Interviewer: The binder covers a surface of helices, strands and loops on a bacterial YdhG-like domain-containing protein, where aromatic rings lie among lysines and arginines.

The target sequence is: MEVSQLYEAKTTGTKRTTTPAKANKPKTHNDYLAAVTEDKRAALQKLRKAIKAAAPKAEECISYQLPAFRLNGKFLVAYGPGANHCGFYPGSVGQAFKKELKGYDTSKGTVRFSADKPLPAVLVRKLVRLRIEEKG

The starting minibinder, 71 residues long, is: QNFSEKERDINETALLYFVIQFYEGVDLKTVKKEILAQAKEEGASERAIKSINQDMDDLYLMLAQEEAKNQ

How do they meet?

Designer: Every structure and binding outcome here is computed, and nothing is measured. Binder helix 1 runs across the target's Tyr64, Phe75 and Tyr89. Helix 2 meets the target's Tyr7 and Tyr64, while helix 3 reaches its Tyr7, Lys10 and Lys108.

Interviewer: Take Glu24Asp/Lys29Phe/Leu59Gln/Tyr60Asn. The binder's Glu24 hydrogen-bonds to target Ala83 and His85, its Lys29 and Tyr60 touch target Tyr7, and its Leu59 touches target Lys108. Is this mutant likely to be stickier?

Designer: No, likely much less sticky. It has no reliable predicted placement on the target, and the four edits cannot be judged separately.

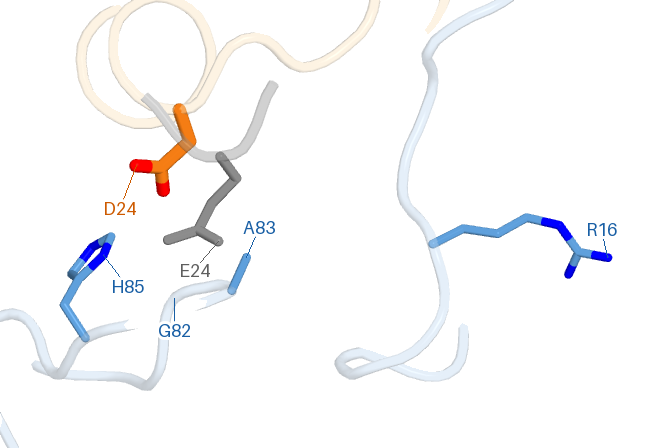
Glu24Asp is shown near target Ala83 and His85, with the old side chain gray, the new one orange and target residues blue. Only one of the repeated predictions is pictured each time, with dashes for its possible hydrogen bonds; the description keeps to bonds found in a majority of the models.

Interviewer: In Tyr23His/Asp27Glu/Lys29Leu/Ile35Leu, the old tyrosine rests on target Ser107 and Arg112, and the aspartate grazes target Arg16. The lysine and isoleucine meet target Tyr7 and Tyr64, respectively. Is this an improvement?

Designer: No, a large predicted regression. The modelled complex is too uncertain to say why, and the starting design stays.

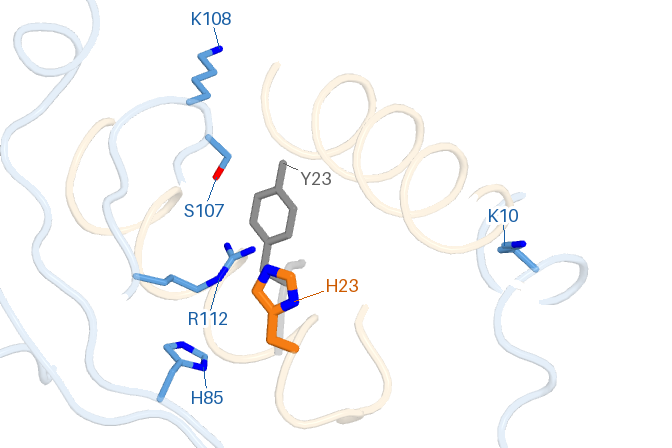
Tyr23His is shown with target Ser107, Lys108 and Arg112.

Interviewer: Binder Thr13, in helix 1, lies against target Tyr64 and Phe75, while Glu34, in helix 2, has no lasting contact. Any benefit from Thr13Val/Glu34Gln?

Designer: Yes, a predicted benefit, and both edits carry forward. Val13 touches the same rings, and Gln34 still has no regular partner. Valine replaces threonine's hydroxyl with a methyl, which plausibly suits aromatic neighbours, though neither edit is tested alone.

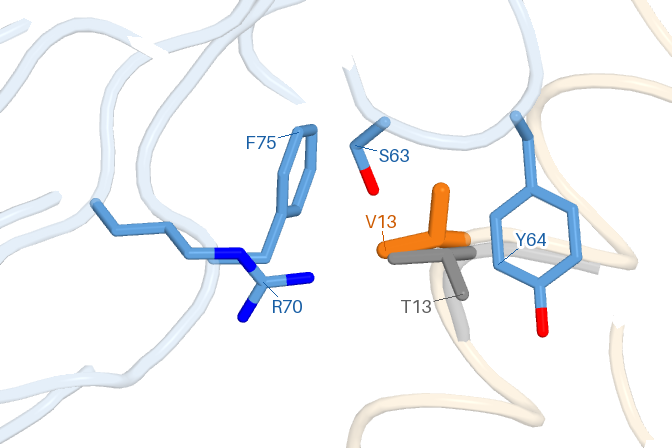
Thr13Val is shown with target Tyr64 and Phe75.

Interviewer: Further along helix 1, Val19 leans on target Lys108. How would you describe the impact of Val19Thr?

Designer: Positive, most likely, making this the best design so far. Thr19 only brushes target Lys108 and Thr110, and binder Leu59 loses its contact with that lysine. A hydroxyl may suit these polar surroundings, but the contacts do not explain the gain.

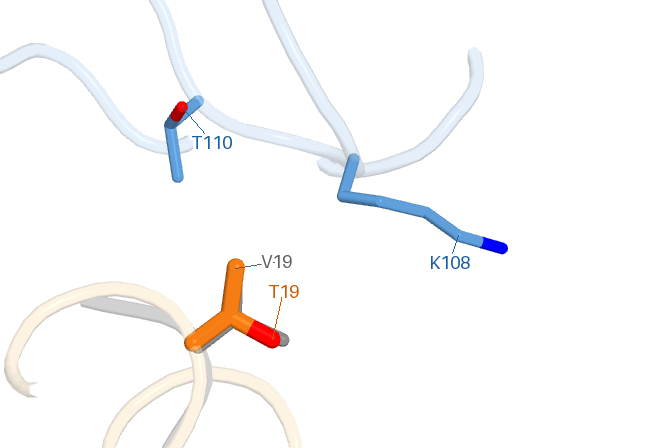
Val19Thr is shown with target Lys108 and Thr110.

Interviewer: Consider Asp9Ser/Ile10Ala/Glu12Gly/Ala14Val, all in helix 1. Asp9 pairs with target Arg70 and hydrogen-bonds to the backbone of target Phe75, and Glu12 pairs with target Arg131 and Lys135. Ile10 grazes target Tyr64, and Ala14 sits against it. Is this likely to be stickier?

Designer: No, likely far less sticky, with no dependable bound arrangement. Removing two acids that face positive charges could be costly, and glycine can weaken a helix, but the blame cannot be divided.

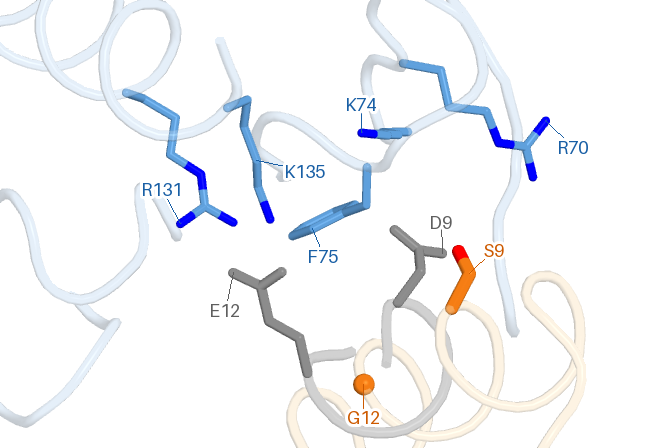
Asp9Ser and Glu12Gly are shown with target Arg70, Arg131 and Lys135.

Interviewer: Does Ala14Gly alone, at that contact with target Tyr64, improve binding?

Designer: No, a predicted regression. Gly14 hardly reaches the ring, and binder Lys29 loses a salt bridge to target Glu8. Alanine's methyl probably supplies both packing and helix stability.

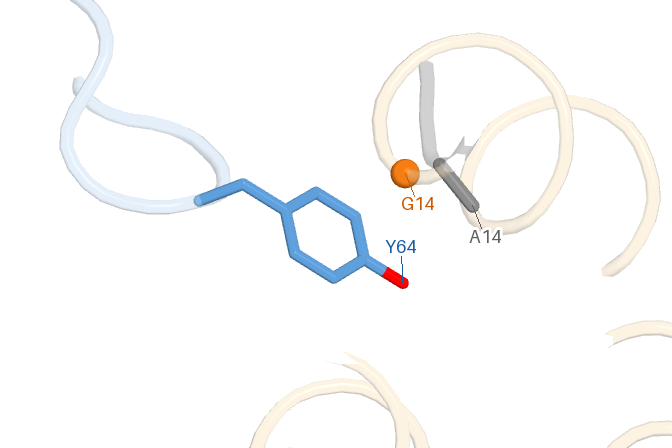
Ala14Gly is shown with target Tyr64.

Interviewer: Binder Lys32, in helix 2, lies against target Tyr7. Any benefit from Lys32Thr?

Designer: None. It's a predicted liability. Thr32 makes no lasting target contact. Lysine's long carbon chain can cover an aromatic ring, and threonine is probably too short to do so here.

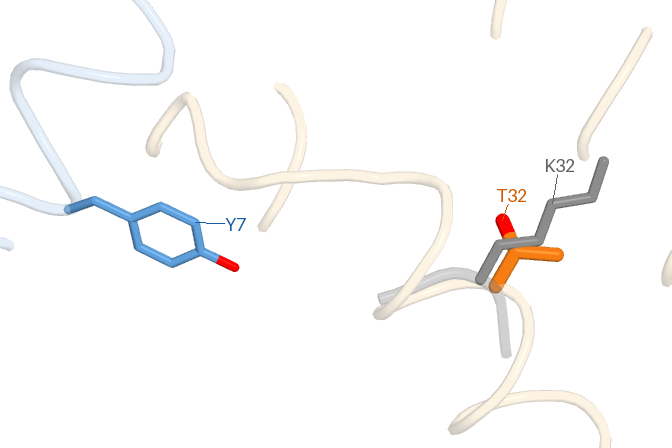
Lys32Thr is shown with target Tyr7.

Interviewer: In helix 1, Leu16 touches target Phe75 and Tyr89, and Phe18 touches target Tyr7. What is the impact of Leu16Ile/Phe18Ala?

Designer: Strongly negative, most likely. Ile16 keeps both partners, but Ala18 loses its contact. Other interactions shift: binder Asp9 trades target Arg70 for Lys135, and binder Glu24 loses its bond to target His85. I suspect the missing ring, although isoleucine's branching could also disturb the helix.

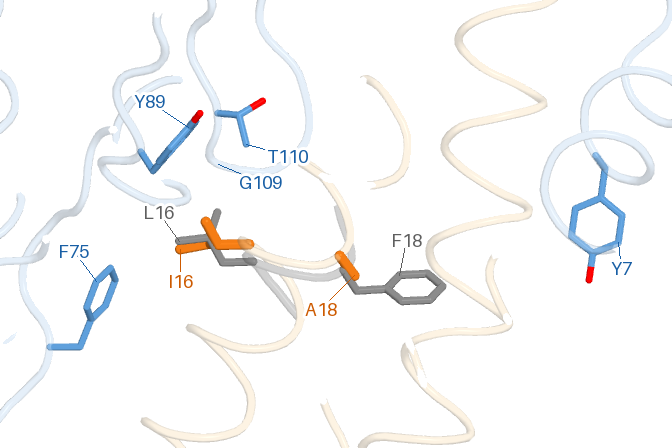
Leu16Ile and Phe18Ala are shown with target Tyr7, Phe75 and Tyr89.

Interviewer: Glu24, at the end of binder helix 1, touches target Thr18 and Gly82 and hydrogen-bonds to the target's His85 and Ala83 backbone. Is Glu24Asn likely to make the binder stickier?

Designer: No, likely less sticky. Asn24 only skims the target's Gly82, Ala83 and His85, with neither hydrogen bond. The shorter, neutral side chain seems to lack the necessary reach or charge.

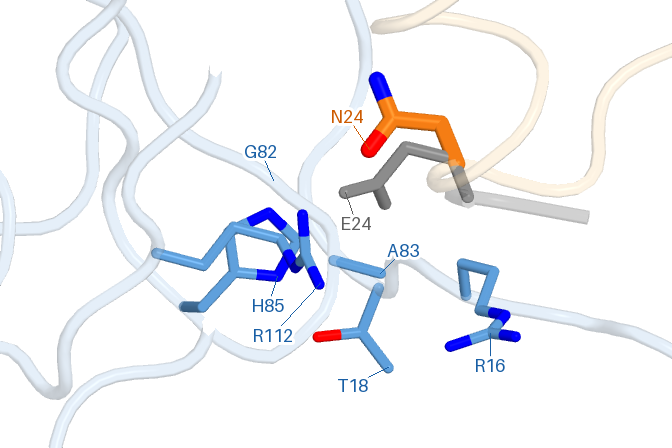
Glu24Asn is shown with target Gly82, Ala83 and His85.

Interviewer: Does Glu24Trp, putting a much larger residue beside that same target loop, represent an improvement?

Designer: No, a large predicted regression. Trp24 rests on target Pro81 and Gly82, but both hydrogen bonds vanish, and binder Glu12 loses a contact with target Phe75. Bulk apparently cannot replace glutamate's hydrogen-bond acceptors.

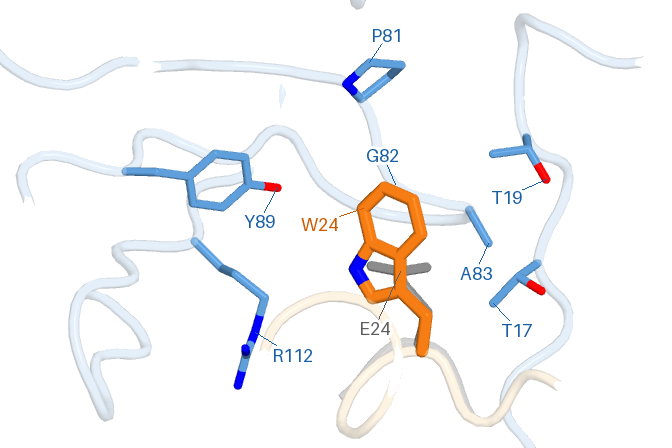
Glu24Trp is shown with target Pro81, Gly82 and Ala83.

Interviewer: Binder Gln38, in helix 2, touches target Tyr64. Any benefit from Gln38Ile?

Designer: None. It's expected to be a liability. Ile38 still touches that tyrosine, so the contacts give no clear reason. Flexible glutamine may simply fit better than a branched, nonpolar side chain.

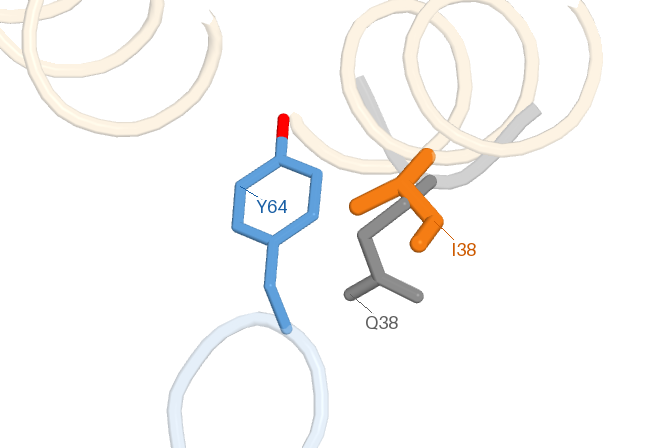
Gln38Ile is shown with target Tyr64.

Interviewer: Binder Glu5 forms a salt bridge with target Lys74. In helix 2, Leu28, Lys29 and Lys32 all touch target Tyr7, and Lys29 also pairs with target Glu8. How would you describe the impact of Glu5Gln/Leu28Ala/Lys29Gln/Lys32Glu?

Designer: Very negative, most likely. Gln5 touches target Lys74 without the salt bridge, Ala28 merely grazes target Lys10, and Gln29 and Glu32 disengage. Binder Phe18 and Asp57 also lose target Tyr7. Uncovering that ring is a plausible cause, alongside the lost charge pairs.

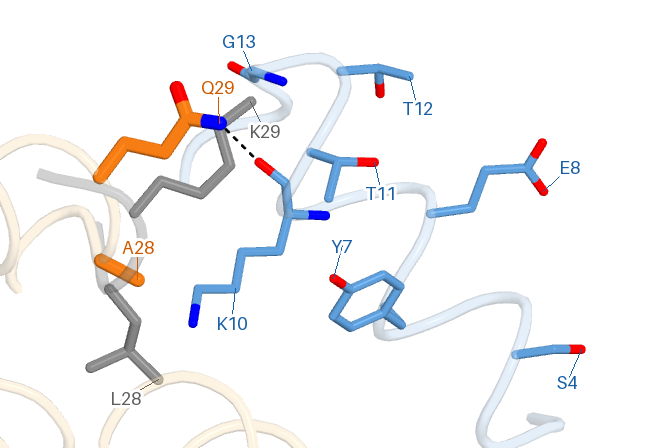
Lys29Gln and Leu28Ala are shown with target Tyr7, Glu8 and Lys10.

Interviewer: Back at binder Glu24, with its bonds to target Ala83 and His85, is Glu24Ser likely to be stickier?

Designer: No, likely less sticky. Ser24 has no persistent target contact. Serine can form hydrogen bonds, but probably cannot span this gap.

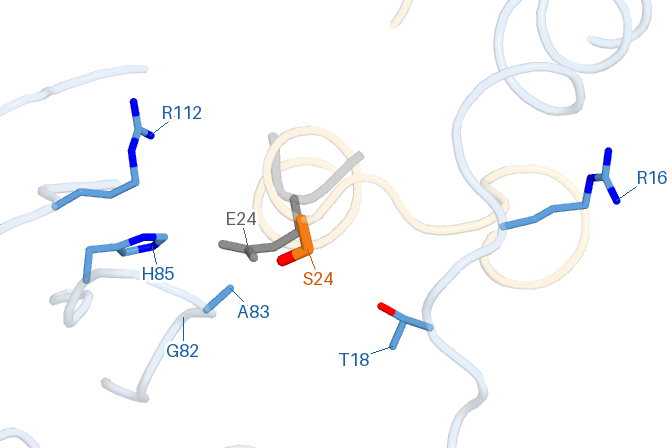
Glu24Ser is shown with target Gly82, Ala83 and His85.

Interviewer: Binder Phe18 meets target Tyr7, and binder Tyr23 meets target Ser107 and Arg112. Does Phe18Tyr/Tyr23Glu improve binding?

Designer: No, a predicted regression. Glu23 gains a hydrogen bond to target Ser107 and a salt bridge to target Arg112. However, binder Tyr18 and Asp57 lose target Tyr7, and binder Leu63 loses target Lys108. The losses may outweigh the new polar bonds, and either edit could be responsible.

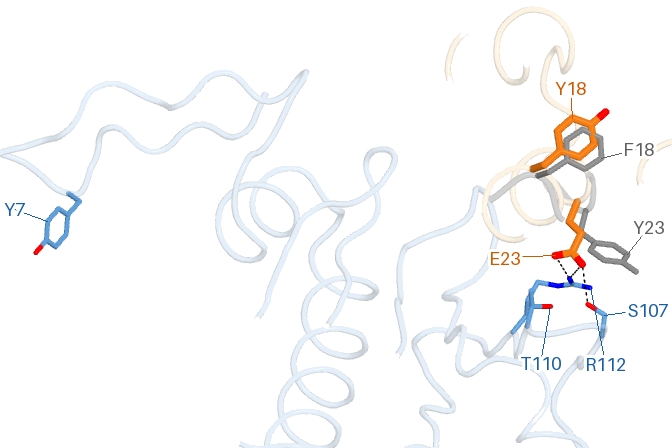
Tyr23Glu and Phe18Tyr are shown with target Tyr7, Ser107 and Arg112.

Interviewer: Any benefit from Ala14Ile/Tyr23His/Leu28Asp/Ile35Tyr? The old alanine and isoleucine touch target Tyr64, the tyrosine touches target Ser107 and Arg112, and the leucine touches target Tyr7.

Designer: None. It's a severe predicted liability, leaving no trustworthy complex to inspect. Crowding target Tyr64 or placing a charge beside target Tyr7 might hurt, but those are guesses.

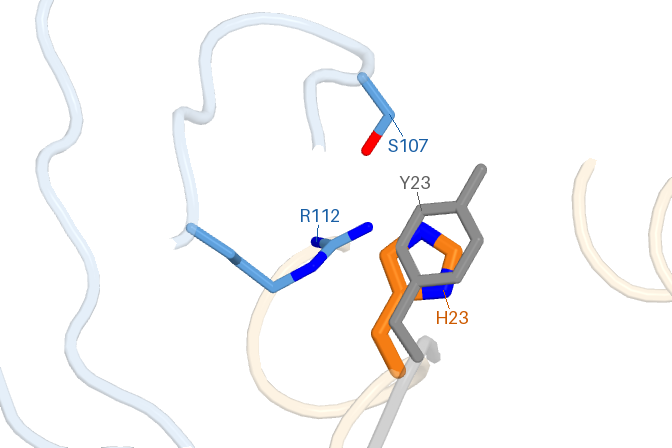
Tyr23His is shown with target Ser107 and Arg112.

Interviewer: Asn11Ala/Tyr23Trp/Leu28Met/Met62Glu changes that same tyrosine and leucine. Binder Asn11 has no regular target partner, and Met62, in helix 3, lies against target Lys108. What is the impact?

Designer: Positive, most likely, so all four edits are kept. Trp23 preserves the packing against target Ser107 and Arg112 and adds a hydrogen bond to the serine. Met28 stays on target Tyr7, and Glu62 forms a salt bridge with target Lys108. Binder Thr19 settles against target Lys108 and Thr110, while Ala11 remains unengaged and may stabilize its helix. Adding polar bonds while retaining most packing probably helps, though no single edit can take the credit.

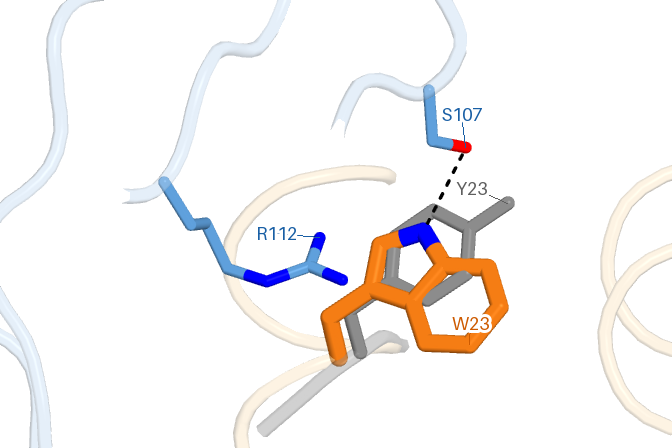
Tyr23Trp is shown with target Ser107 and Arg112.

Interviewer: Which design comes out best overall?

Designer: That mutant, which is predicted to bind far better than the start, with a confidently modelled interface. It carries Asn11Ala/Thr13Val/Val19Thr/Tyr23Trp/Leu28Met/Glu34Gln/Met62Glu.

Its sequence is: QNFSEKERDIAEVALLYFTIQFWEGVDMKTVKKQILAQAKEEGASERAIKSINQDMDDLYLELAQEEAKNQ

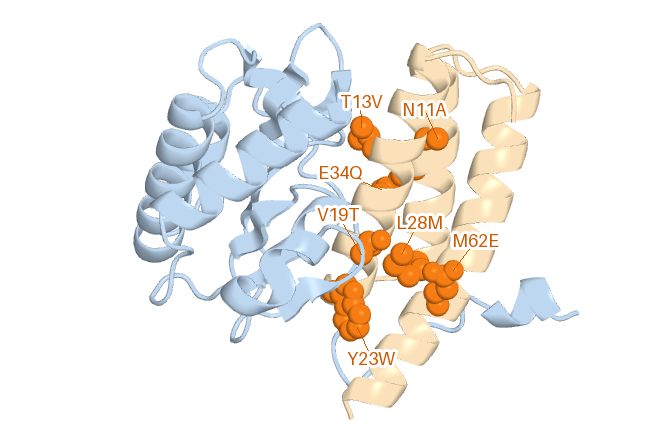
The final complex is shown with the target pale blue, the binder pale orange and side chains that differ from the start as orange spheres.

Interviewer: So what does this target want from a binder?

Designer: The predictions favor covering its aromatic rings. Around target Tyr7, that means binder Phe18 and Tyr60, methionine or leucine at 28, and long lysines at 29 and 32. Across target Tyr64, Phe75 and Tyr89, it means compact Val13 and Ala14 on the binder, supported by its Leu16, Tyr17, Ile20, Ile35 and Gln38.

They also favor acids at binder positions 5, 9, 12 and 62, facing the target's lysines and arginine, although that evidence comes from combined edits. The same caution applies to Val13, and to Trp23, which both packs and hydrogen-bonds. Single edits support binder Thr19 near target Lys108, and especially binder Glu24, which reaches target Ala83 and His85 and outperforms asparagine, serine and tryptophan.

The predictions argue against shortening side chains around target Tyr7, putting glycine at binder position 14 or isoleucine at 38, stripping the acids from helix 1, and gaining polar bonds at the expense of aromatic packing.